Swapping side chains on a minibinder for a NO VEIN domain protein

The target is the Protein NO VEIN C-terminal domain-containing protein from Halobellus sp. Atlit-38R.

Target sequence: MYATHDFSKVVRGSQARAVDRGELSEEEVADLYIENEMSSGYSHEQTTRDVDLKIVDEFGDIDHFLEIKTRNATLNAYAETVFRDLKIEEARRLAEEYDAPSYILIKFEDCLTIHHLDPDREYDIGPFKRWDRDGPKPHVFLPVEELRLLEW

Starting binder sequence: RRRKRAFTNEDKRQFALLLVRGDGSGREGVEAVMREFFALNPDVDPDSGEDILLTINKNPGGTYAEIAQDIVAKLLADDPEERRQVAEELRRR

Predicted starting complex, target first:
Amino acid sequence: MYATHDFSKVVRGSQARAVDRGELSEEEVADLYIENEMSSGYSHEQTTRDVDLKIVDEFGDIDHFLEIKTRNATLNAYAETVFRDLKIEEARRLAEEYDAPSYILIKFEDCLTIHHLDPDREYDIGPFKRWDRDGPKPHVFLPVEELRLLEW
Amino acid sequence: RRRKRAFTNEDKRQFALLLVRGDGSGREGVEAVMREFFALNPDVDPDSGEDILLTINKNPGGTYAEIAQDIVAKLLADDPEERRQVAEELRRR
Repeated sequence: MYATHDFSKVVRGSQARAVDRGELSEEEVADLYIENEMSSGYSHEQTTRDVDLKIVDEFGDIDHFLEIKTRNATLNAYAETVFRDLKIEEARRLAEEYDAPSYILIKFEDCLTIHHLDPDREYDIGPFKRWDRDGPKPHVFLPVEELRLLEW
Repeated sequence: RRRKRAFTNEDKRQFALLLVRGDGSGREGVEAVMREFFALNPDVDPDSGEDILLTINKNPGGTYAEIAQDIVAKLLADDPEERRQVAEELRRR
């Protein structure tokens, strides 16, 4: 059993606004996430799992997992955002193995958002066809109002 | 280790120009543009194309021009001059 993180801490820099039109790489977003949301000594590392990053504390222990997605639209361009259902299934397995939550951070053109991948809730799951896959696959359709805004 | 990236402003312009040059039936024409763009730009995160496909899913009966115009409106929201130029070119088709 794990506690969810409090993401209400706000860093009042202006740096992200100058380049938030998709100029930041996934690594740069992860670095800023650590800088703005975590205590000193935290780092991020790649996993081989279906949630891409583990966030590691100053002692080398896994604190939580993080998936980063970048969108080409503003937050309210669509009523929903999408991600594969397997992210929720992996979040469940990781919680069982490490007693740690998983989150998805979604960078929109105008803001940054985060959502707890909660293995115990119901998600709206339906087919969604990508251009680079054979046929539709199950995806979560998440209303954008469920995303928590990050202000850095 | 490889680092995927989001669309830059140049990528958005390139994608919009591919839309102007493309044609075909609604969804299929846009998917062809997406395949071409990501083949030309293998370092761009393919997950960044998911929001473009949301536009298609909201208008499954739309013509290519209608869907492309809606994509451009969202993709170039922060560049109104380029958005207008691309939309004008799409209407001429």

Every complex described here is a computed model, and every binding outcome is a prediction drawn from those models rather than a measurement.

The first variant makes the swap K58R in the binder's third helix, where the lysine forms a salt bridge with target E80. It is computed to be favorable and becomes the current lead. The arginine only grazes target A79 in this model, so its contacts do not explain the gain.

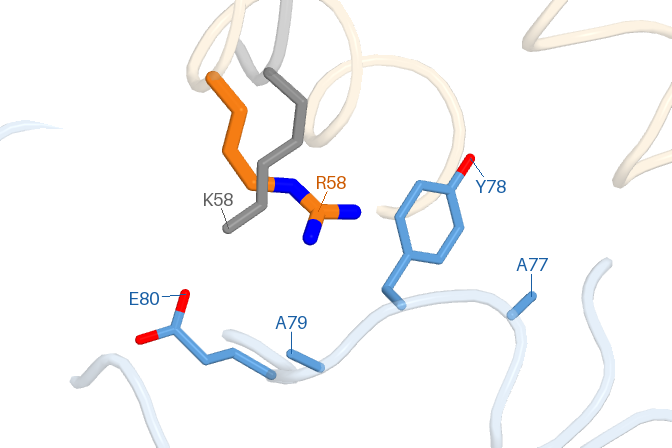
K58R near target A79 and E80, with the old side chain in gray, the new one in orange and target residues in blue. Only one of the repeated predictions is pictured each time, with dashes for its possible hydrogen bonds; the text follows the consensus of the predictions, so the two can differ.

R3Y changes the binder's opening loop, where the arginine brushes target S25. Predicted binding is essentially unchanged, and R3 stays. The tyrosine rests against target E27, but that contact apparently offers no net benefit.

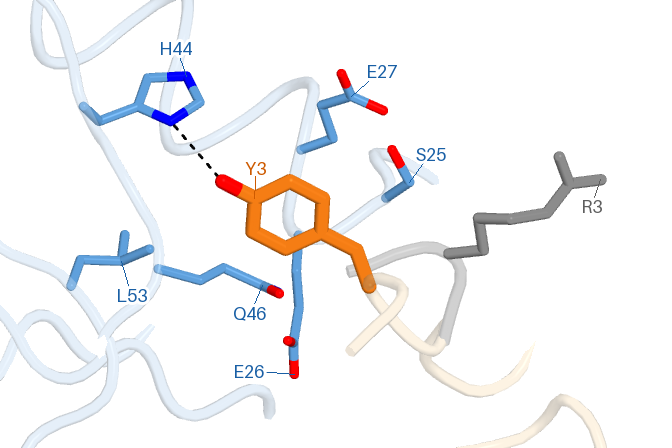
R3Y beside target S25, E26 and E27.

In helix 3, T55Y replaces a threonine that hydrogen-bonds to target Y78. The result is a large predicted loss. The model no longer places the binder reliably, so there are no new contacts to read; the ring may be too bulky for this spot.

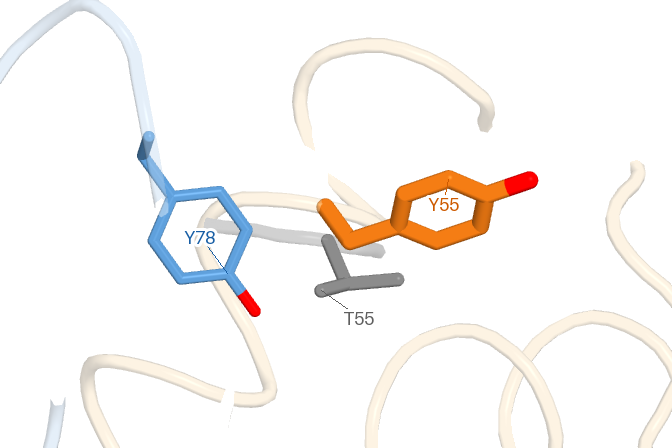
T55Y next to target Y78.

Next door, binder L54 lies against the rings of target Y78 and F128. L54W is predicted to diminish binding sharply. The binding arrangement becomes uncertain, plausibly because tryptophan overfills a space that accommodates leucine.

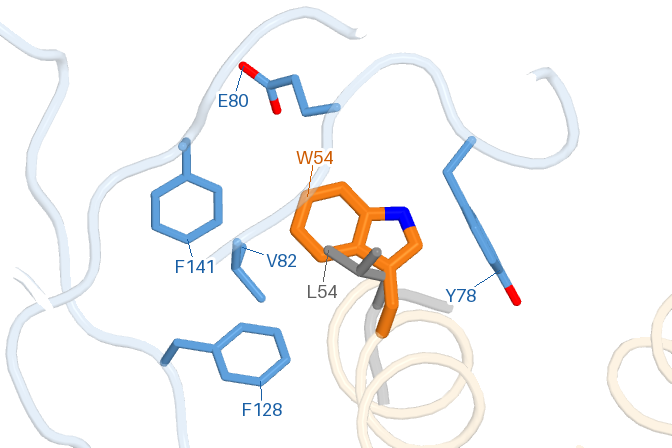
L54W among target Y78, V82, F128 and F141.

E31A shortens a helix 2 glutamate that pairs with target K129 and leans on target W131. It is computed to be strongly unfavorable, and no dependable complex emerges. Alanine has neither the charge nor the reach of glutamate, so it probably gives up both interactions.

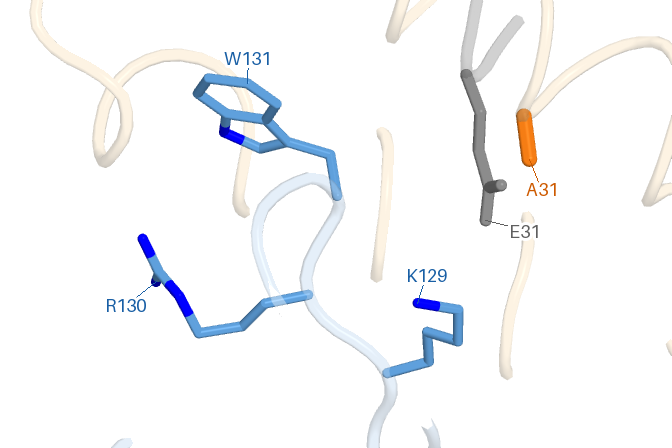
E31A with target K129, R130 and W131.

Back in the opening loop, F7 touches target N72 and hydrogen-bonds to it through the binder's backbone. F7M is predicted to boost binding and joins K58R in the current lead. Methionine keeps both contacts, while binder K12 gains a hydrogen bond to the backbone of target N72. A flexible side chain may let this region settle better than a rigid ring does.

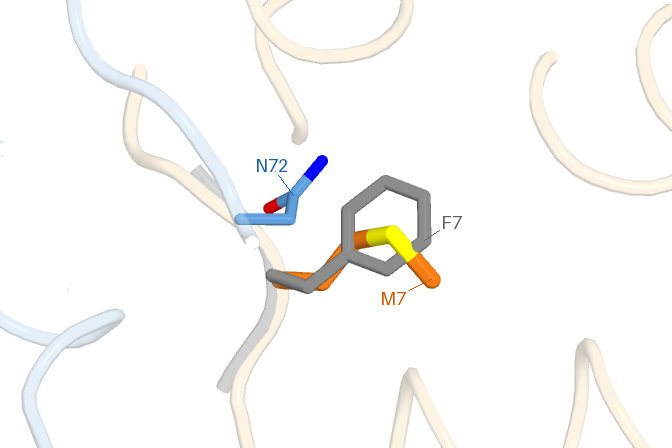
F7M beside target N72.

A6Y enlarges the neighboring loop alanine, which lightly touches target G22, T70, R71 and N72. This is a predicted loss. Tyrosine presses against target G22, T70 and K107, but the backbone hydrogen bond between binder K4 and target E26 disappears. The added bulk seems to shift the loop.

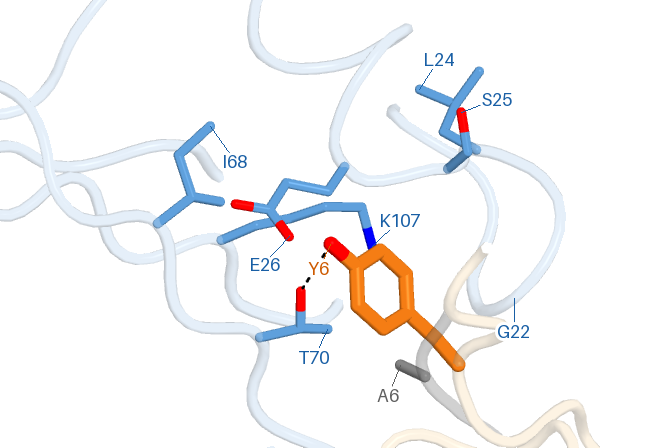
A6Y near target G22, E26, T70 and K107.

In helix 1, binder K12 forms a salt bridge with target E109, lies against target N72 and hydrogen-bonds to that residue's backbone. K12R is computed to be highly unfavorable. Arginine keeps the salt bridge but loses both N72 contacts, and the K4 backbone bond goes too. Positive charge alone appears insufficient; lysine's smaller tip may fit better here.

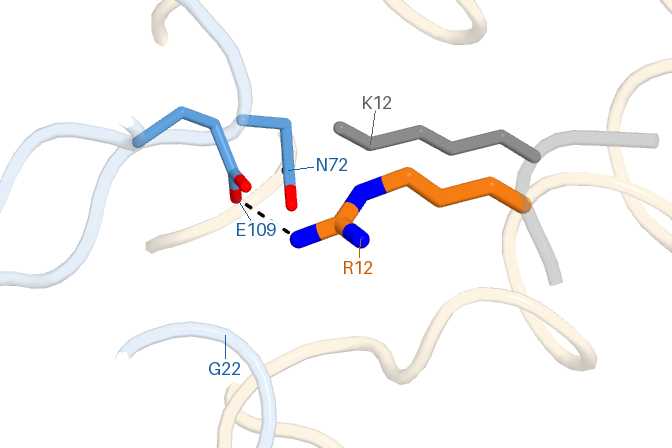
K12R with target G22, N72 and E109.

L75M alters a helix 4 leucine that also sits against target N72. The swap is predicted to diminish binding. Methionine only skims N72, and binder D51 loses its packing against that residue, suggesting that the branched leucine helps hold this patch together.

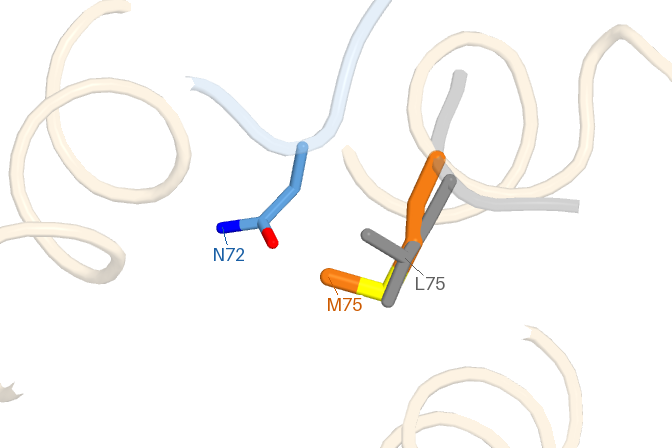
L75M next to target N72.

L54H returns to the leucine that meets target Y78 and F128. It brings a large predicted loss. Histidine touches target Y78 and E80 but lets go of F128. Together with L54W, this suggests that the site prefers a moderately sized aliphatic side chain to a polar or bulky ring.

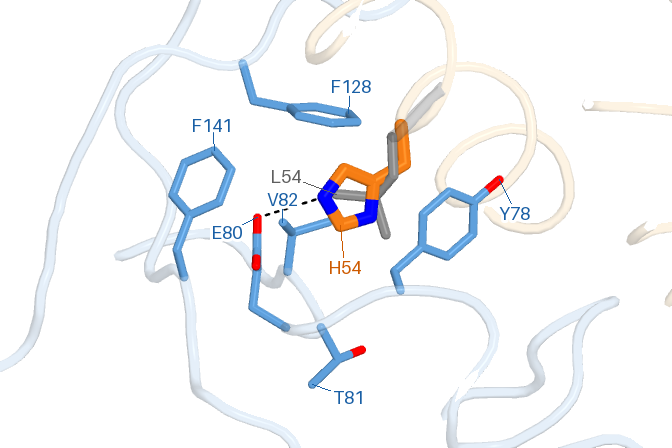
L54H among target Y78, E80, F128 and F141.

R58G removes the side chain of the arginine introduced earlier, which in the current lead forms a salt bridge with target E80. It is predicted to diminish binding greatly. Glycine makes no lasting contact with the target. Losing the charge pair is a likely cause, and glycine also tends to destabilize helices.

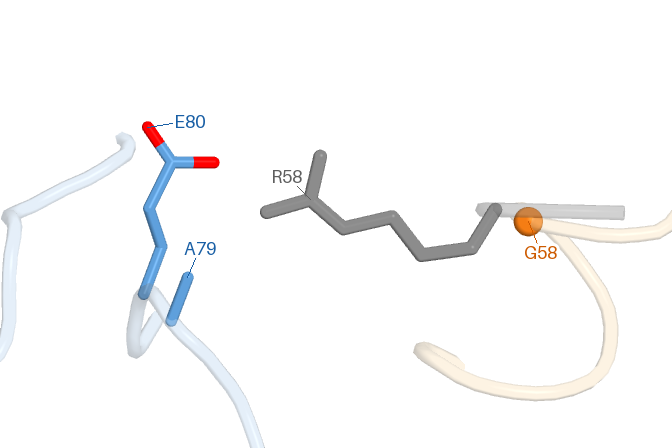
R58G near target A79 and E80.

K12L puts a hydrophobic residue in place of the lysine that links target N72 and E109. The predicted loss is large, and the binder's placement becomes unreliable. A leucine side chain can make neither the salt bridge nor the hydrogen bond, so, taken with K12R, both charge and shape seem to matter.

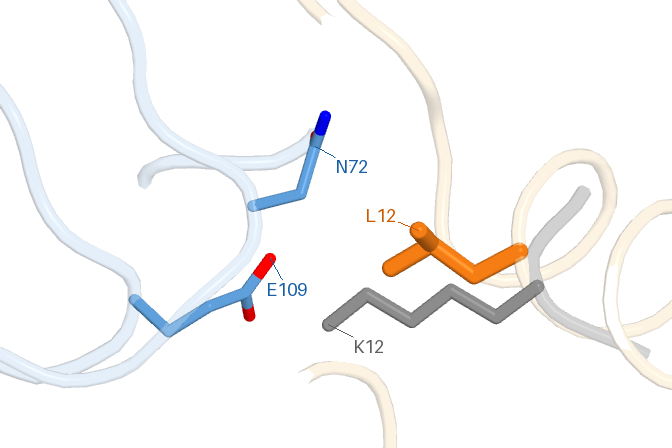
K12L with target N72 and E109.

Binder E50, in helix 3, forms salt bridges with target R71 and R130 and lies along F128 and R130. E50D is computed to be unfavorable. Aspartate keeps both salt bridges but loses the packing, and binder E31 slips off target W131. Glutamate's extra methylene probably contributes a fit that charge cannot replace.

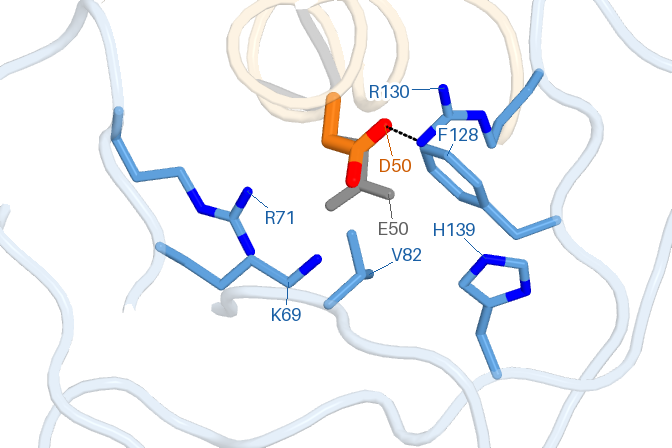
E50D among target R71, F128 and R130.

K74M changes a helix 4 lysine that rests on target A77 and Y78. It is predicted to diminish binding markedly. Methionine contacts target N72 and A73 instead, and binder M7 loses its backbone hydrogen bond to N72. The uncharged side chain may be intruding on an already crowded patch.

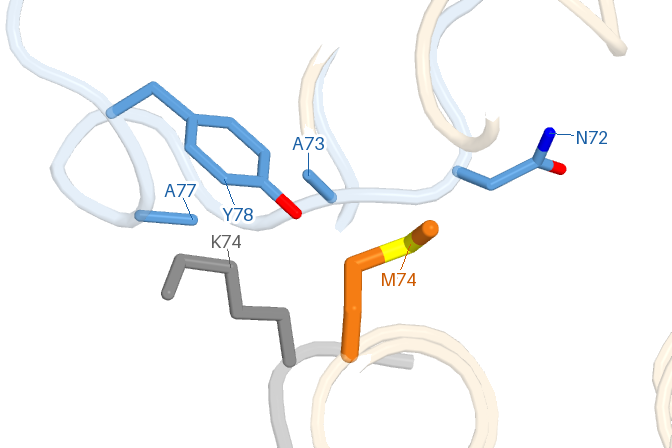
K74M with target N72, A73, A77 and Y78.

In helix 3, binder D51 touches target R71 and N72, hydrogen-bonds to the backbone of N72 and A73, and bonds to Y78 through its own backbone. D51S gives a large predicted loss. Serine retains the bonds to N72 and Y78 and leans on Y78, but misses A73. Its single hydroxyl probably cannot span the target loop as a carboxylate does.

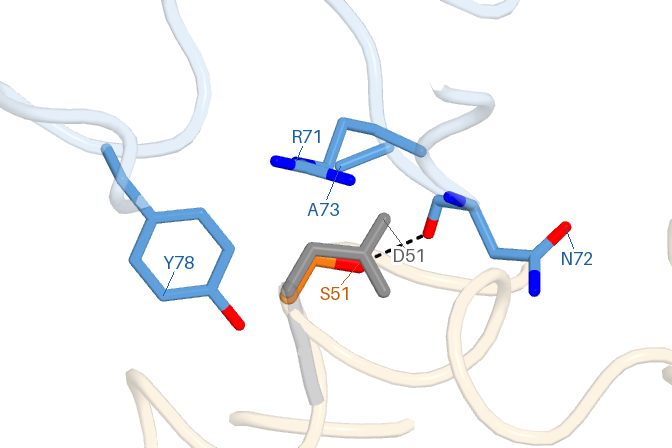
D51S beside target R71, N72, A73 and Y78.

A6V puts a branched side chain on the loop position that grazes target G22, T70, R71 and N72. It is computed to be strongly unfavorable. Valine sits against target E23 and T70, while binder K4 and M7 lose their backbone hydrogen bonds to the target. As with tyrosine, closer local contact seems to cost the loop its alignment.

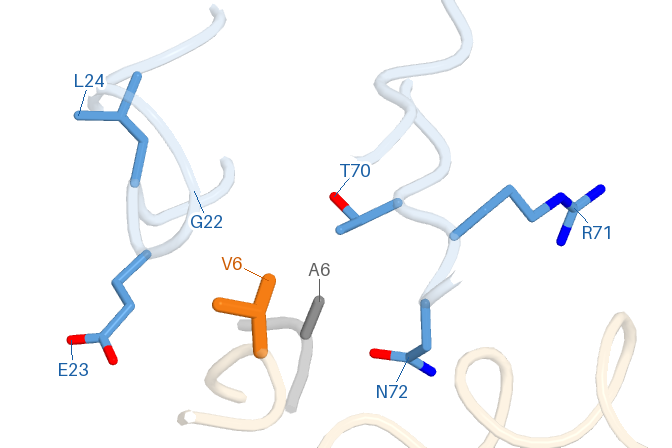
A6V near target G22, E23, T70 and N72.

I52Q replaces a helix 3 isoleucine that makes only glancing contact with target N72 and Y78. It is a predicted gain and enters the current lead. Glutamine hydrogen-bonds to N72. Along the helix, binder L54 reaches target F141, N57 bonds to the backbone of target K129, and R58 adds a salt bridge with target D124. The hydrogen bonds from binder K12 to target N72 and from binder T55 to target Y78 are lost. An amide likely suits this polar spot, and may let the helix seat more closely.

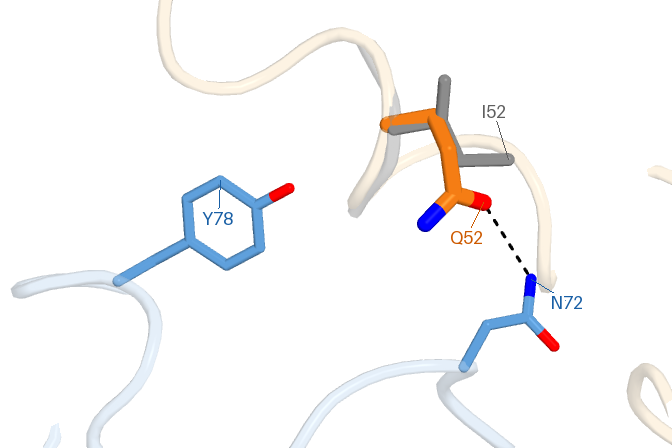
I52Q with target N72 and Y78.

The best design overall is F7M/I52Q/K58R, a large predicted gain over the start, with a confidently modeled interface.

Final binder sequence: RRRKRAMTNEDKRQFALLLVRGDGSGREGVEAVMREFFALNPDVDPDSGEDQLLTINRNPGGTYAEIAQDIVAKLLADDPEERRQVAEELRRR

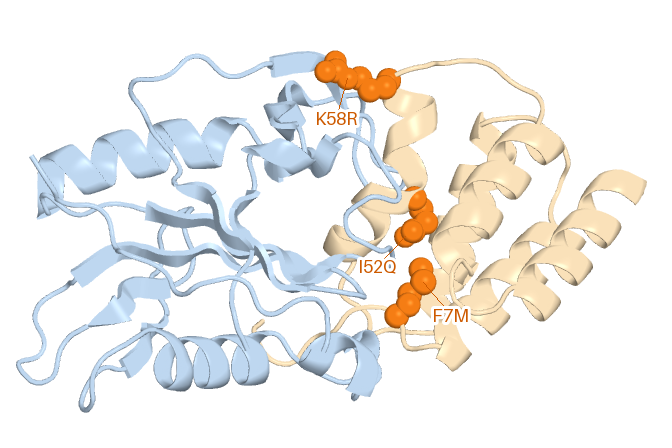
The final complex, with the target in pale blue, the binder in pale orange and the side chains of F7M/I52Q/K58R as orange spheres.

The predictions favor a binder whose third helix matches both the polar and the aromatic parts of this target. Binder D47 and E50 meet the positive patch of target K69, R71 and R130, with glutamate's full length preferred at 50. Binder D51 and Q52 hydrogen-bond to the target's N72 loop. Binder L54 fits among target Y78, V82, F128 and F141, and R58 reaches the acidic target residues E80 and D124.

Around that helix, the models favor glutamate at binder position 31 for target K129, lysine at 12 for target E109, methionine at 7, lysine at 74 and leucine at 75. Binder M34, R35, F38, P46 and L53 surround target W131, although no variant tests them.

The predictions argue against enlarging binder A6, placing rings at 54 or 55, shortening the acids at 31, 50 and 51, or removing the positive charge at 12, 58 or 74. Even swaps that preserve charge can diminish predicted binding, and a new contact is best judged by what happens to the hydrogen bonds and packing around it.